# A minibinder for the helix and strand face of cph2

The binder covers a surface of the Blautia bacteriophytochrome cph2 where an exposed β-strand runs beside a helix. Aromatic and aliphatic side chains line the space between them, with charged and polar residues around the rim.

Target sequence: MTDSMDLKEIDRQEKIQAEILHSFHQTLKNEEFQIYFQPKVSPASGKISSAEVLVRWLHGGKMRWSPAVYIPLFEQNGFVISLDYYVYEKTFRWLQEFSRQLPADFRISLNVSPLHFEEPDILP

Starting binder, 76 residues: EKKLYVKGLTLVASKDENGNPTYKLYLILRKRDDGTGISYEKILDFLIIVREFAKIYSDDDDDDDDDVSVYYEIID

Predicted complex (target, then binder):
Amino acid sequence: MTDSMDLKEIDRQEKIQAEILHSFHQTLKNEEFQIYFQPKVSPASGKISSAEVLVRWLHGGKMRWSPAVYIPLFEQNGFVISLDYYVYEKTFRWLQEFSRQLPADFRISLNVSPLHFEEPDILP
Amino acid sequence: EKKLYVKGLTLVASKDENGNPTYKLYLILRKRDDGTGISYEKILDFLIIVREFAKIYSDDDDDDDDDVSVYYEIID
Repeated sequence: MTDSMDLKEIDRQEKIQAEILHSFHQTLKNEEFQIYFQPKVSPASGKISSAEVLVRWLHGGKMRWSPAVYIPLFEQNGFVISLDYYVYEKTFRWLQEFSRQLPADFRISLNVSPLHFEEPDILP
Repeated sequence: EKKLYVKGLTLVASKDENGNPTYKLYLILRKRDDGTGISYEKILDFLIIVREFAKIYSDDDDDDDDDVSVYYEIID
């Protein structure tokens, strides 16, 4: 199994993971995590009455890494808790400007990592 | 006995009689038959934190009791 995997590829993946983890706090400071809203159509009414908040990591206006790459890493070391709070802050700030333009009772779905609810000695 | 697990957070944006925004936040929970689950104390702690985030971005400096409400909801 291990011999069937390219050792150079394993080393490349470890370097990518180290880069992602090392840059987390600077990425937050630089606001490189951007939020997006994905509208949802209500099956009952056929209208858009809700949206899901998504996060993307952008550098120079281009997606640097997909969430599938960095979210699991952030879950392992607890950074996902800080990312969740960052997303909530950006969402409420957006609502401060734009909520008056939303339909009544518009629903916004936000991610919540289970790590918010675990005992501290489980977190790194 | 079934235990609680987190599914997500839903914010409902509405307006009061004057057109000012109001927010309801629901922590969405599901019961499962396995694992340790989440204590109610941790649920309340999280709801307090999220309410404070929402209040920071409220325009109402005087009375925020009715601008942001937090709840949990258990779904099947």

The binder's first strand pairs with the target strand at Ile108 and Leu110. Its second strand and its helix lie over the target's Tyr85, Tyr88, Phe92 and Leu95, while the target's Arg100 and Phe117 mark opposite ends of the site.

All structures and effects on binding described here are computational predictions, not measurements. Each design makes substitutions in the incumbent, the best binder so far, and is compared with it.

## Design 1

With Leu25→Ala/Ile38→Lys, the binder is predicted to bind more weakly. Leu25, on the second strand, packs against the target's Phe92, and Ile38, in a loop, against its Phe117. Neither replacement keeps a steady contact. Losing nonpolar cover on these rings is a likely cause, though the two effects cannot be separated. The starting binder remains the incumbent.

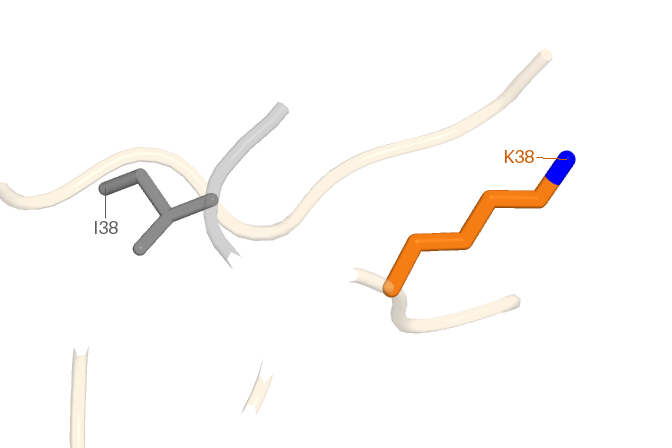
Ile38→Lys with the old binder overlaid on the new pose, old side chain gray and new orange; target residues, blue in close-ups, are too distant to appear here. These views use one predicted model apiece and draw its polar contacts as dashes; the text follows the consensus of the predictions, so the two can differ.

## Design 2

Leu9→Ala/Val12→Ser/Leu25→Lys/Phe53→Tyr makes the modelled interface deteriorate sharply, and is dropped. No reliable pose emerges, so only the old contacts can guide us. Leu9 lies against the target's Tyr88, Leu110 and Val112, Val12 against its Asp105 and Arg107, and both Leu25 and Phe53 against its Phe92. Making all these side chains smaller or more polar probably removes too much nonpolar packing at once.

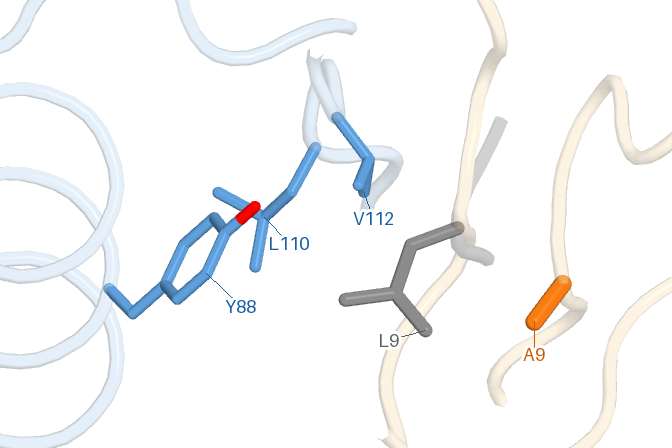
Leu9→Ala beside the target's Tyr88, Leu110 and Val112.

## Design 3

Predicted affinity decreases greatly with Gly8→Ala/Leu9→Met/Val12→Thr/Ala13→Gly, all on the first strand. Met9 retains the contacts of leucine, and Ala8 is as marginal as the glycine. The visible losses come further along. Thr12 only grazes the target, Gly13 gives up the backbone hydrogen bonds to the target's Asp105 and Phe106, and the binder's Ser14 also releases Asp105. Glycine's flexibility may let this end of the strand fray. The incumbent stands.

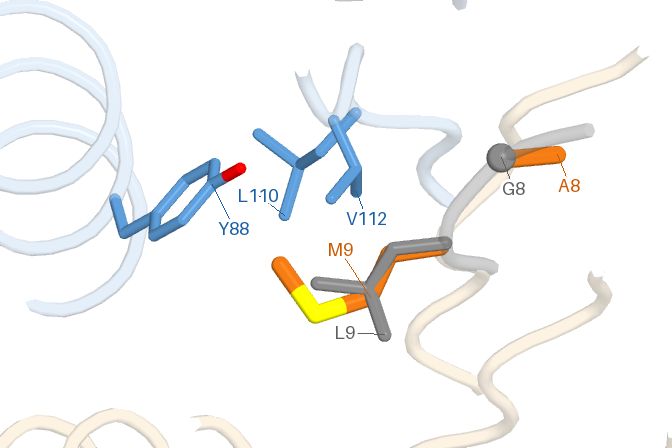
Leu9→Met and Gly8→Ala with the target's Tyr88, Leu110 and Val112.

## Design 4

Thr36→Gln/Asp59→Ser is predicted to be helpful, and this design becomes the incumbent. Both positions are in loops. Gln36 just reaches the target's Glu118, where threonine made no steady contact. Asp59 only brushed the target's Gln96, whereas Ser59 hydrogen-bonds to it through the backbone. That bond may contribute, but contacts are lost too, including the hydrogen bond from the binder's Tyr57 to the target's Glu89, so the gain is only partly explained.

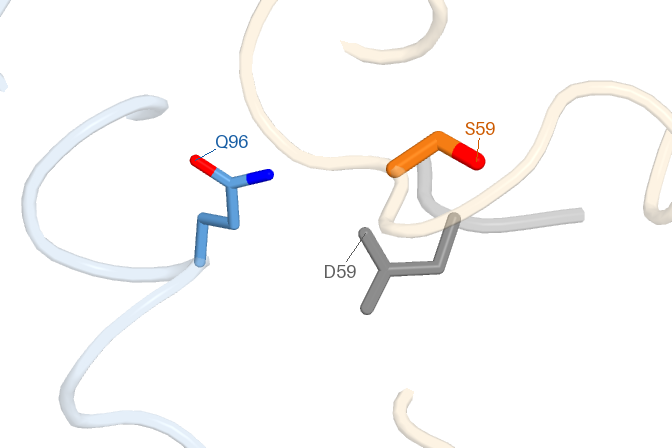
Asp59→Ser next to the target's Gln96.

## Design 5

The modelled interface improves with Thr10→Asp/Leu11→Ile/Lys15→Glu/Phe53→Leu, and all four are carried into the new incumbent. Where Thr10 made little contact, Asp10 forms a salt bridge with the target's Arg107 and a hydrogen bond with its Ser109. Glu15 replaces a positive charge beside the target's Arg100 with a salt-bridging partner.

Ile11 keeps the backbone bond to the target's Ile108 and the packing on Phe92 and Leu95, while its side chain shifts from Ile108 toward Leu110. On the binder's helix, Leu53 covers the same target residues as the phenylalanine. Charge complementarity is an attractive explanation, though no substitution is isolated, and the gain comes despite the binder's Ala13 losing its backbone bonds to the target.

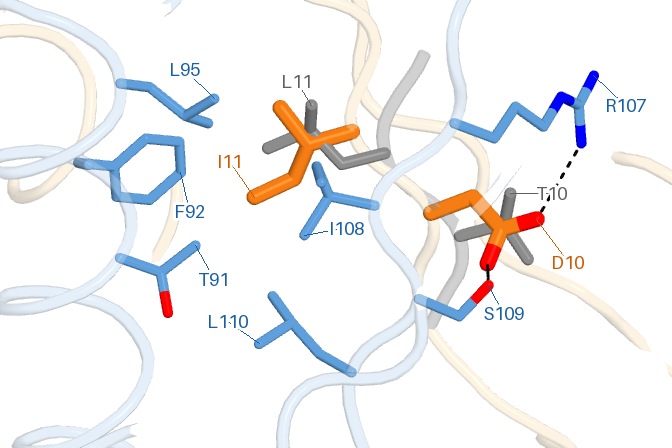
Leu11→Ile and Thr10→Asp among the target's Phe92, Leu95, Arg107, Ile108, Ser109 and Leu110.

## Design 6

Val6→Leu/Ile11→Trp is predicted to bind far more weakly and is discarded. Leu6 still touches the target's Val112 and Phe117. Trp11 keeps its backbone bond, but its ring leaves the target's Phe92 and Leu110 and extends toward Ser99 and Leu102. The binder's Glu15 also parts from the target's Arg100. The indole seems too large for the space isoleucine fills.

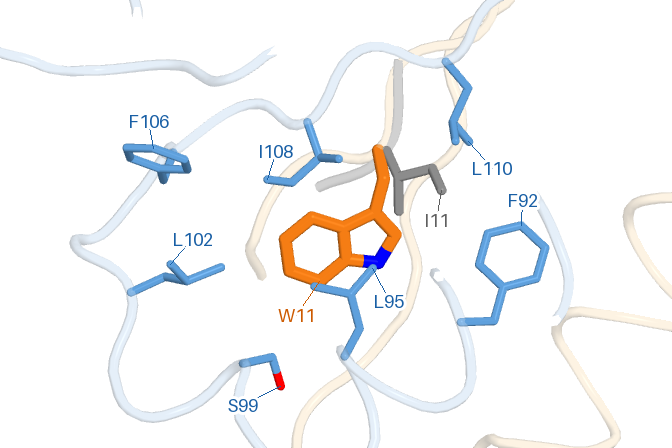
Ile11→Trp with the target's Phe92, Leu95, Ser99, Leu102, Ile108 and Leu110.

## Design 7

On the binder's helix, Ile49→Lys/Glu52→Ser is predicted to be harmless. Lys49 packs on the target's Tyr85 as isoleucine does, presumably through its methylene groups, and position 52 has no steady contact either way. With nothing gained, the incumbent stays.

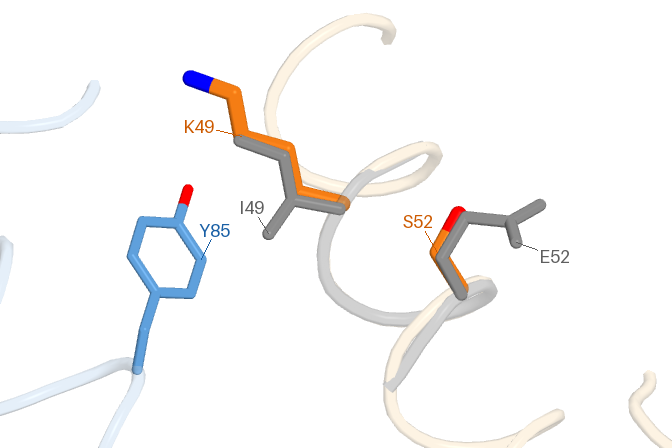
Ile49→Lys and Glu52→Ser near the target's Tyr85.

## Design 8

Lys2→Leu/Asp10→Val/Ser39→Thr/Ile49→Lys leaves predicted affinity essentially unchanged and is not adopted. Val10 still touches the target's Arg107 but cannot form the salt bridge or the bond to Ser109. Thr39 loses the serine's hydrogen bond to the target's Glu119. Position 2 stays clear of the interface, and Lys49 again rests on the target's Tyr85. These polar bonds appear dispensable, although new packing, such as the binder's Leu9 on the target's Tyr88, may compensate.

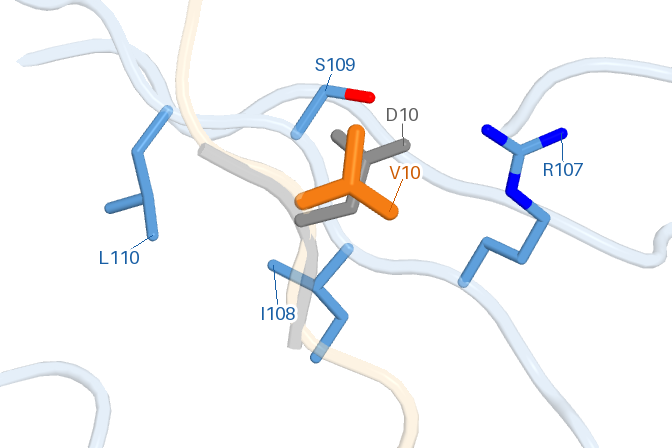
Asp10→Val opposite the target strand from Arg107 to Leu110.

## Design 9

Glu15→Leu/Ile43→Val is predicted to be neutral, so the incumbent is retained. Leu15 packs on the target's Arg100 without a salt bridge, and the shorter Val43 still reaches its Phe117. Salt bridges near solvent often contribute little, which may be why an uncharged side chain serves about as well.

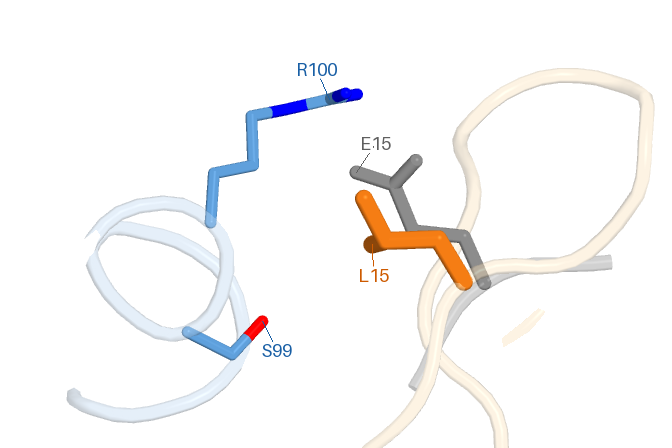
Glu15→Leu beside the target's Ser99 and Arg100.

## Design 10

Phe46→Lys/Ile49→Pro/Tyr57→Asp/Ser58→Leu is predicted to be very harmful and is set aside. In the incumbent, Phe46 sits among the target's Tyr85, Tyr88, Val112, His116 and Phe117; lysine keeps only Phe117. Tyr57 lies along the target's Glu89, Phe92, Arg93 and Gln96, whereas aspartate merely grazes Gln96. Pro49 nearly leaves the target's Tyr85, Leu58 finds no partner, and the whole pose shifts. The helix loses broad aromatic contacts and gains a proline that could distort it, any of which might be responsible.

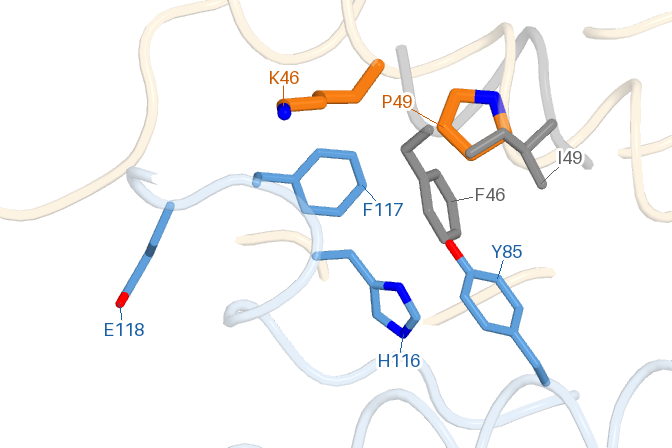
Phe46→Lys and Ile49→Pro with the target's Tyr85, His116, Phe117 and Glu118, the old binder overlaid on the new pose.

## Design 11

With Ile11→Val/Ser58→Ala, predicted affinity holds steady, and the incumbent is kept. Val11 no longer packs on the target's Leu110 but preserves the contacts with Phe92 and Leu95 and the backbone bond to Ile108. Ala58 loses only a glancing contact with the target's Gln96. A slightly smaller branched side chain apparently suffices at position 11.

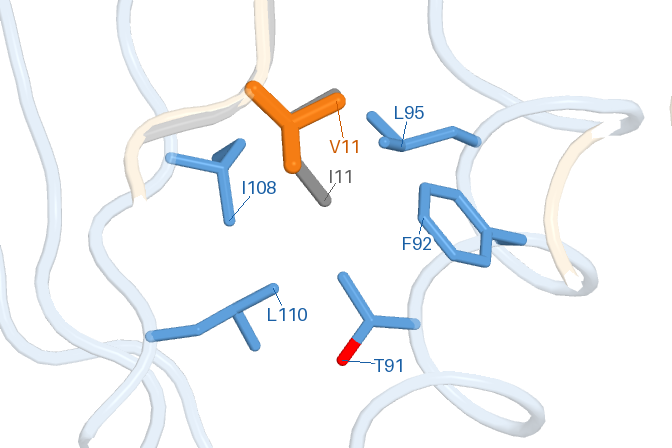
Ile11→Val amid the target's Thr91, Phe92, Leu95, Ile108 and Leu110.

## Design 12

The modelled interface deteriorates with Ala13→Phe/Tyr23→Trp/Ala54→Tyr/Tyr57→Thr, which is not carried forward. Phe13 trades the target's Leu95 for Ser99 and restores backbone bonds to Asp105 and Phe106. Trp23 adds a contact with the target's Gln96, and Tyr54 stays on its Phe92. Against that, Thr57 loses the hydrogen bond to the target's Glu89 and the packing on Gln96, and the binder's Glu15 leaves the target's Arg100. The larger rings may crowd the target helix, but the contacts do not settle the cause.

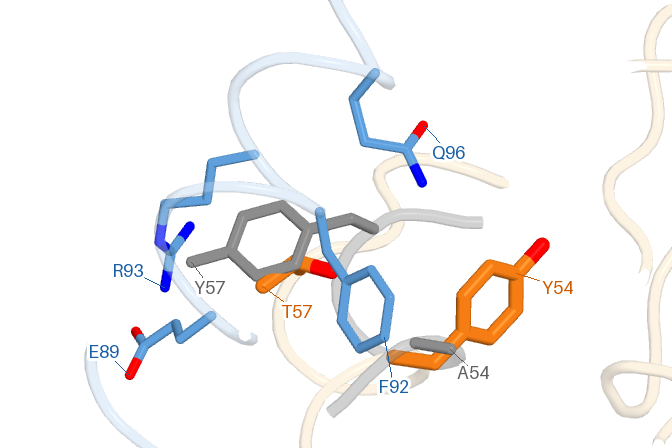
Tyr57→Thr and Ala54→Tyr along the target's Glu89, Phe92, Arg93 and Gln96.

## Design 13

Leu9→Ala/Pro21→Val/Phe46→Lys/Ile49→Leu is predicted to bind much more weakly than the incumbent, which stays. Ala9 keeps its backbone bond to the target's Leu110 but no longer packs on it. Lys46 again retains only the target's Phe117. Val21 remains peripheral, and Leu49 still covers the target's Tyr85. Since this loss occurs without a proline in the helix, it adds to the suspicion that position 46 needs its nonpolar ring, although shortening Leu9 may share the blame.

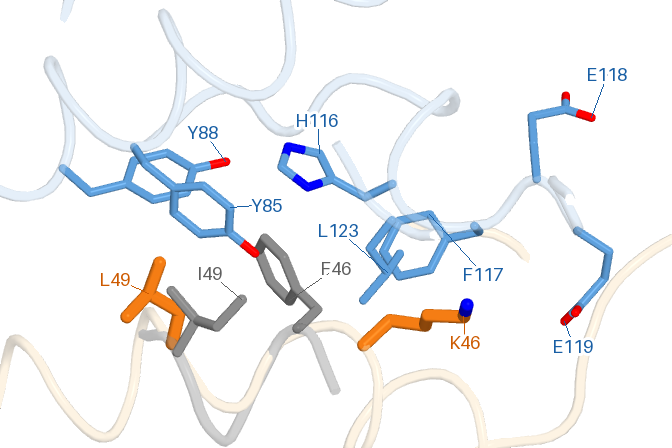
Phe46→Lys and Ile49→Leu near the target's Tyr85, Tyr88, His116 and Phe117.

## Design 14

Predicted affinity decreases steeply with Asp10→Phe/Ile11→Pro/Lys42→Tyr/Ala54→Gly, and the design is rejected. Its pose is too uncertain to assign contacts. Proline lacks an amide hydrogen, so at position 11 it would probably disrupt pairing with the target's Ile108. Phe10 cannot make the aspartate's polar bonds, Gly54 removes a methyl group from the target's Phe92, and Tyr42 puts a ring where lysine lay on its Phe117.

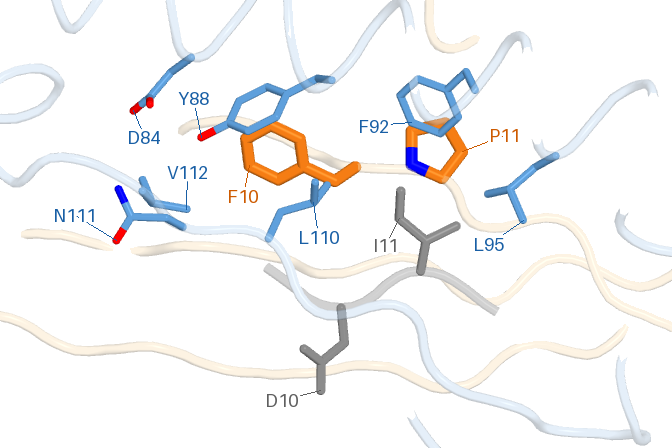
Ile11→Pro and Asp10→Phe overlaid on the earlier pose, near the target's Tyr88, Phe92, Leu95 and Leu110.

## Design 15

Ile11→Asp/Glu15→Tyr/Phe46→His/Leu53→Tyr is predicted to be severely harmful, leaving the incumbent in place. Again no pose can be trusted. Asp11 would bury a charge against the target's Phe92 and Leu95, and His46 would bring polar atoms into its aromatic cluster. Tyr53 adds a hydroxyl near the target's Phe92, and Tyr15 forfeits the salt bridge to its Arg100. Polarity in the nonpolar core is the likeliest problem.

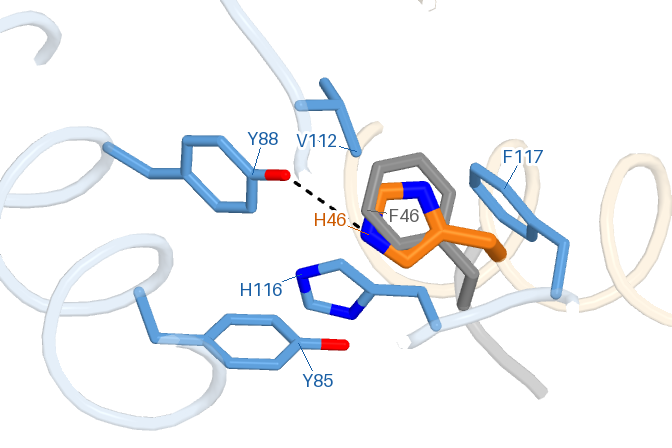
Phe46→His with the target's Tyr85, Tyr88, Val112, His116 and Phe117.

## Design 16

Ile28→Val/Lys42→Arg makes no appreciable difference to predicted affinity and is not taken up. Val28 loses a faint contact with the target's Arg107. Arg42 keeps the packing on the target's Phe117 and adds a salt bridge to Glu119, another ion pair at the rim that seems to count for little.

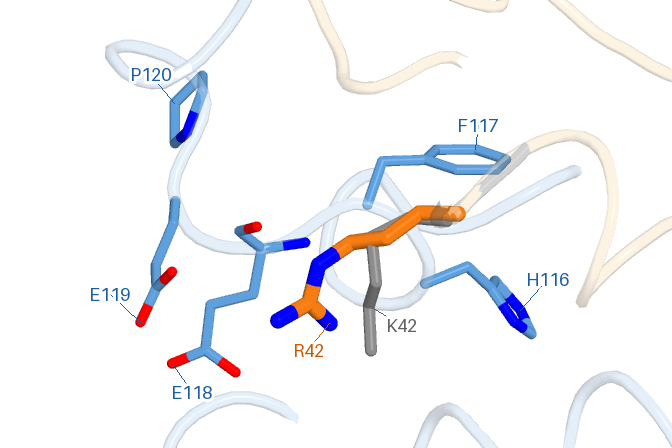
Lys42→Arg beside the target's Phe117, Glu118 and Glu119.

## Design 17

Gly8→Ser/Val50→Ala is predicted to bind about as tightly as the incumbent, which is retained. Ser8 only skims the target strand. Val50 packs on the target's Tyr88 and Phe92, while alanine scarcely reaches Phe92. The binder's Leu9 gains contact with the target's Tyr88 and may make up the difference.

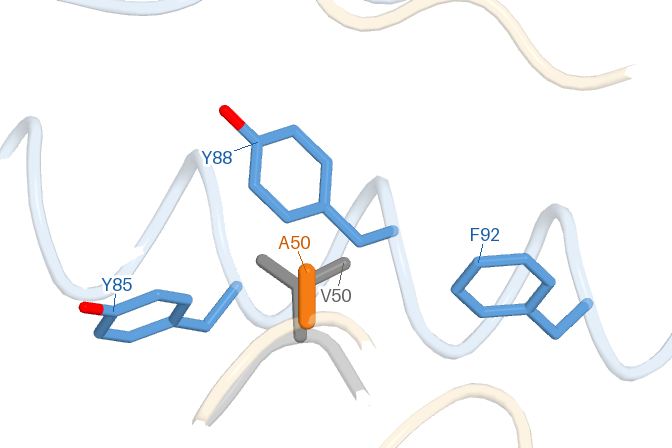
Val50→Ala facing the target's Tyr85, Tyr88 and Phe92.

## What this target wants

The best binder overall is design 5, carrying Thr10→Asp/Leu11→Ile/Lys15→Glu/Thr36→Gln/Phe53→Leu/Asp59→Ser. It is predicted to bind more tightly than the starting binder, and its interface is modelled with confidence.

Final sequence: EKKLYVKGLDIVASEDENGNPTYKLYLILRKRDDGQGISYEKILDFLIIVRELAKIYSSDDDDDDDDVSVYYEIID

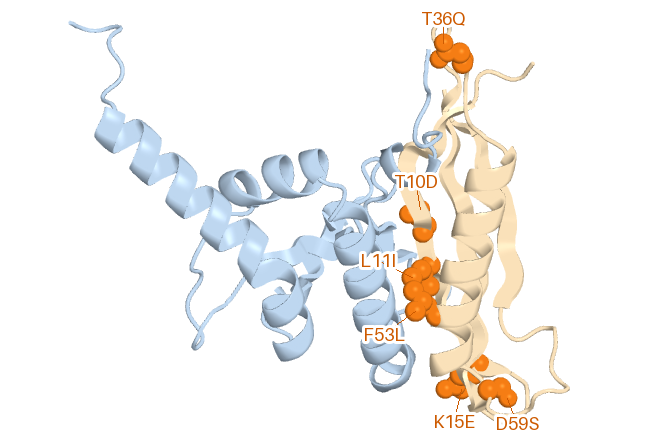
The final complex, with the target pale blue, the binder pale orange and side chains that differ from the start as orange spheres.

The predictions favor a binder strand that pairs with the target's Ile108 and Leu110, with leucine at position 9 and a branched aliphatic residue, such as isoleucine or valine, at 11. They favor Phe46 in the target's cluster of Tyr85, Tyr88 and Phe117, and Tyr57 along its Glu89 and Arg93. The binder's Tyr23, Leu25, Leu53 and Ala54 complete the cover over the target's Phe92. Because substitutions always come in groups, each preference is an inference.

The rim is more forgiving. Acidic residues at binder positions 10 and 15 complement the target's Arg107 and Arg100, yet valine and leucine, respectively, are tolerated there, as are Arg42, Lys49 and Ala50. The predictions argue against charged or polar side chains at 11 and 46, tryptophan at 11, proline within the paired strand or helix, and stripping several nonpolar contacts at once.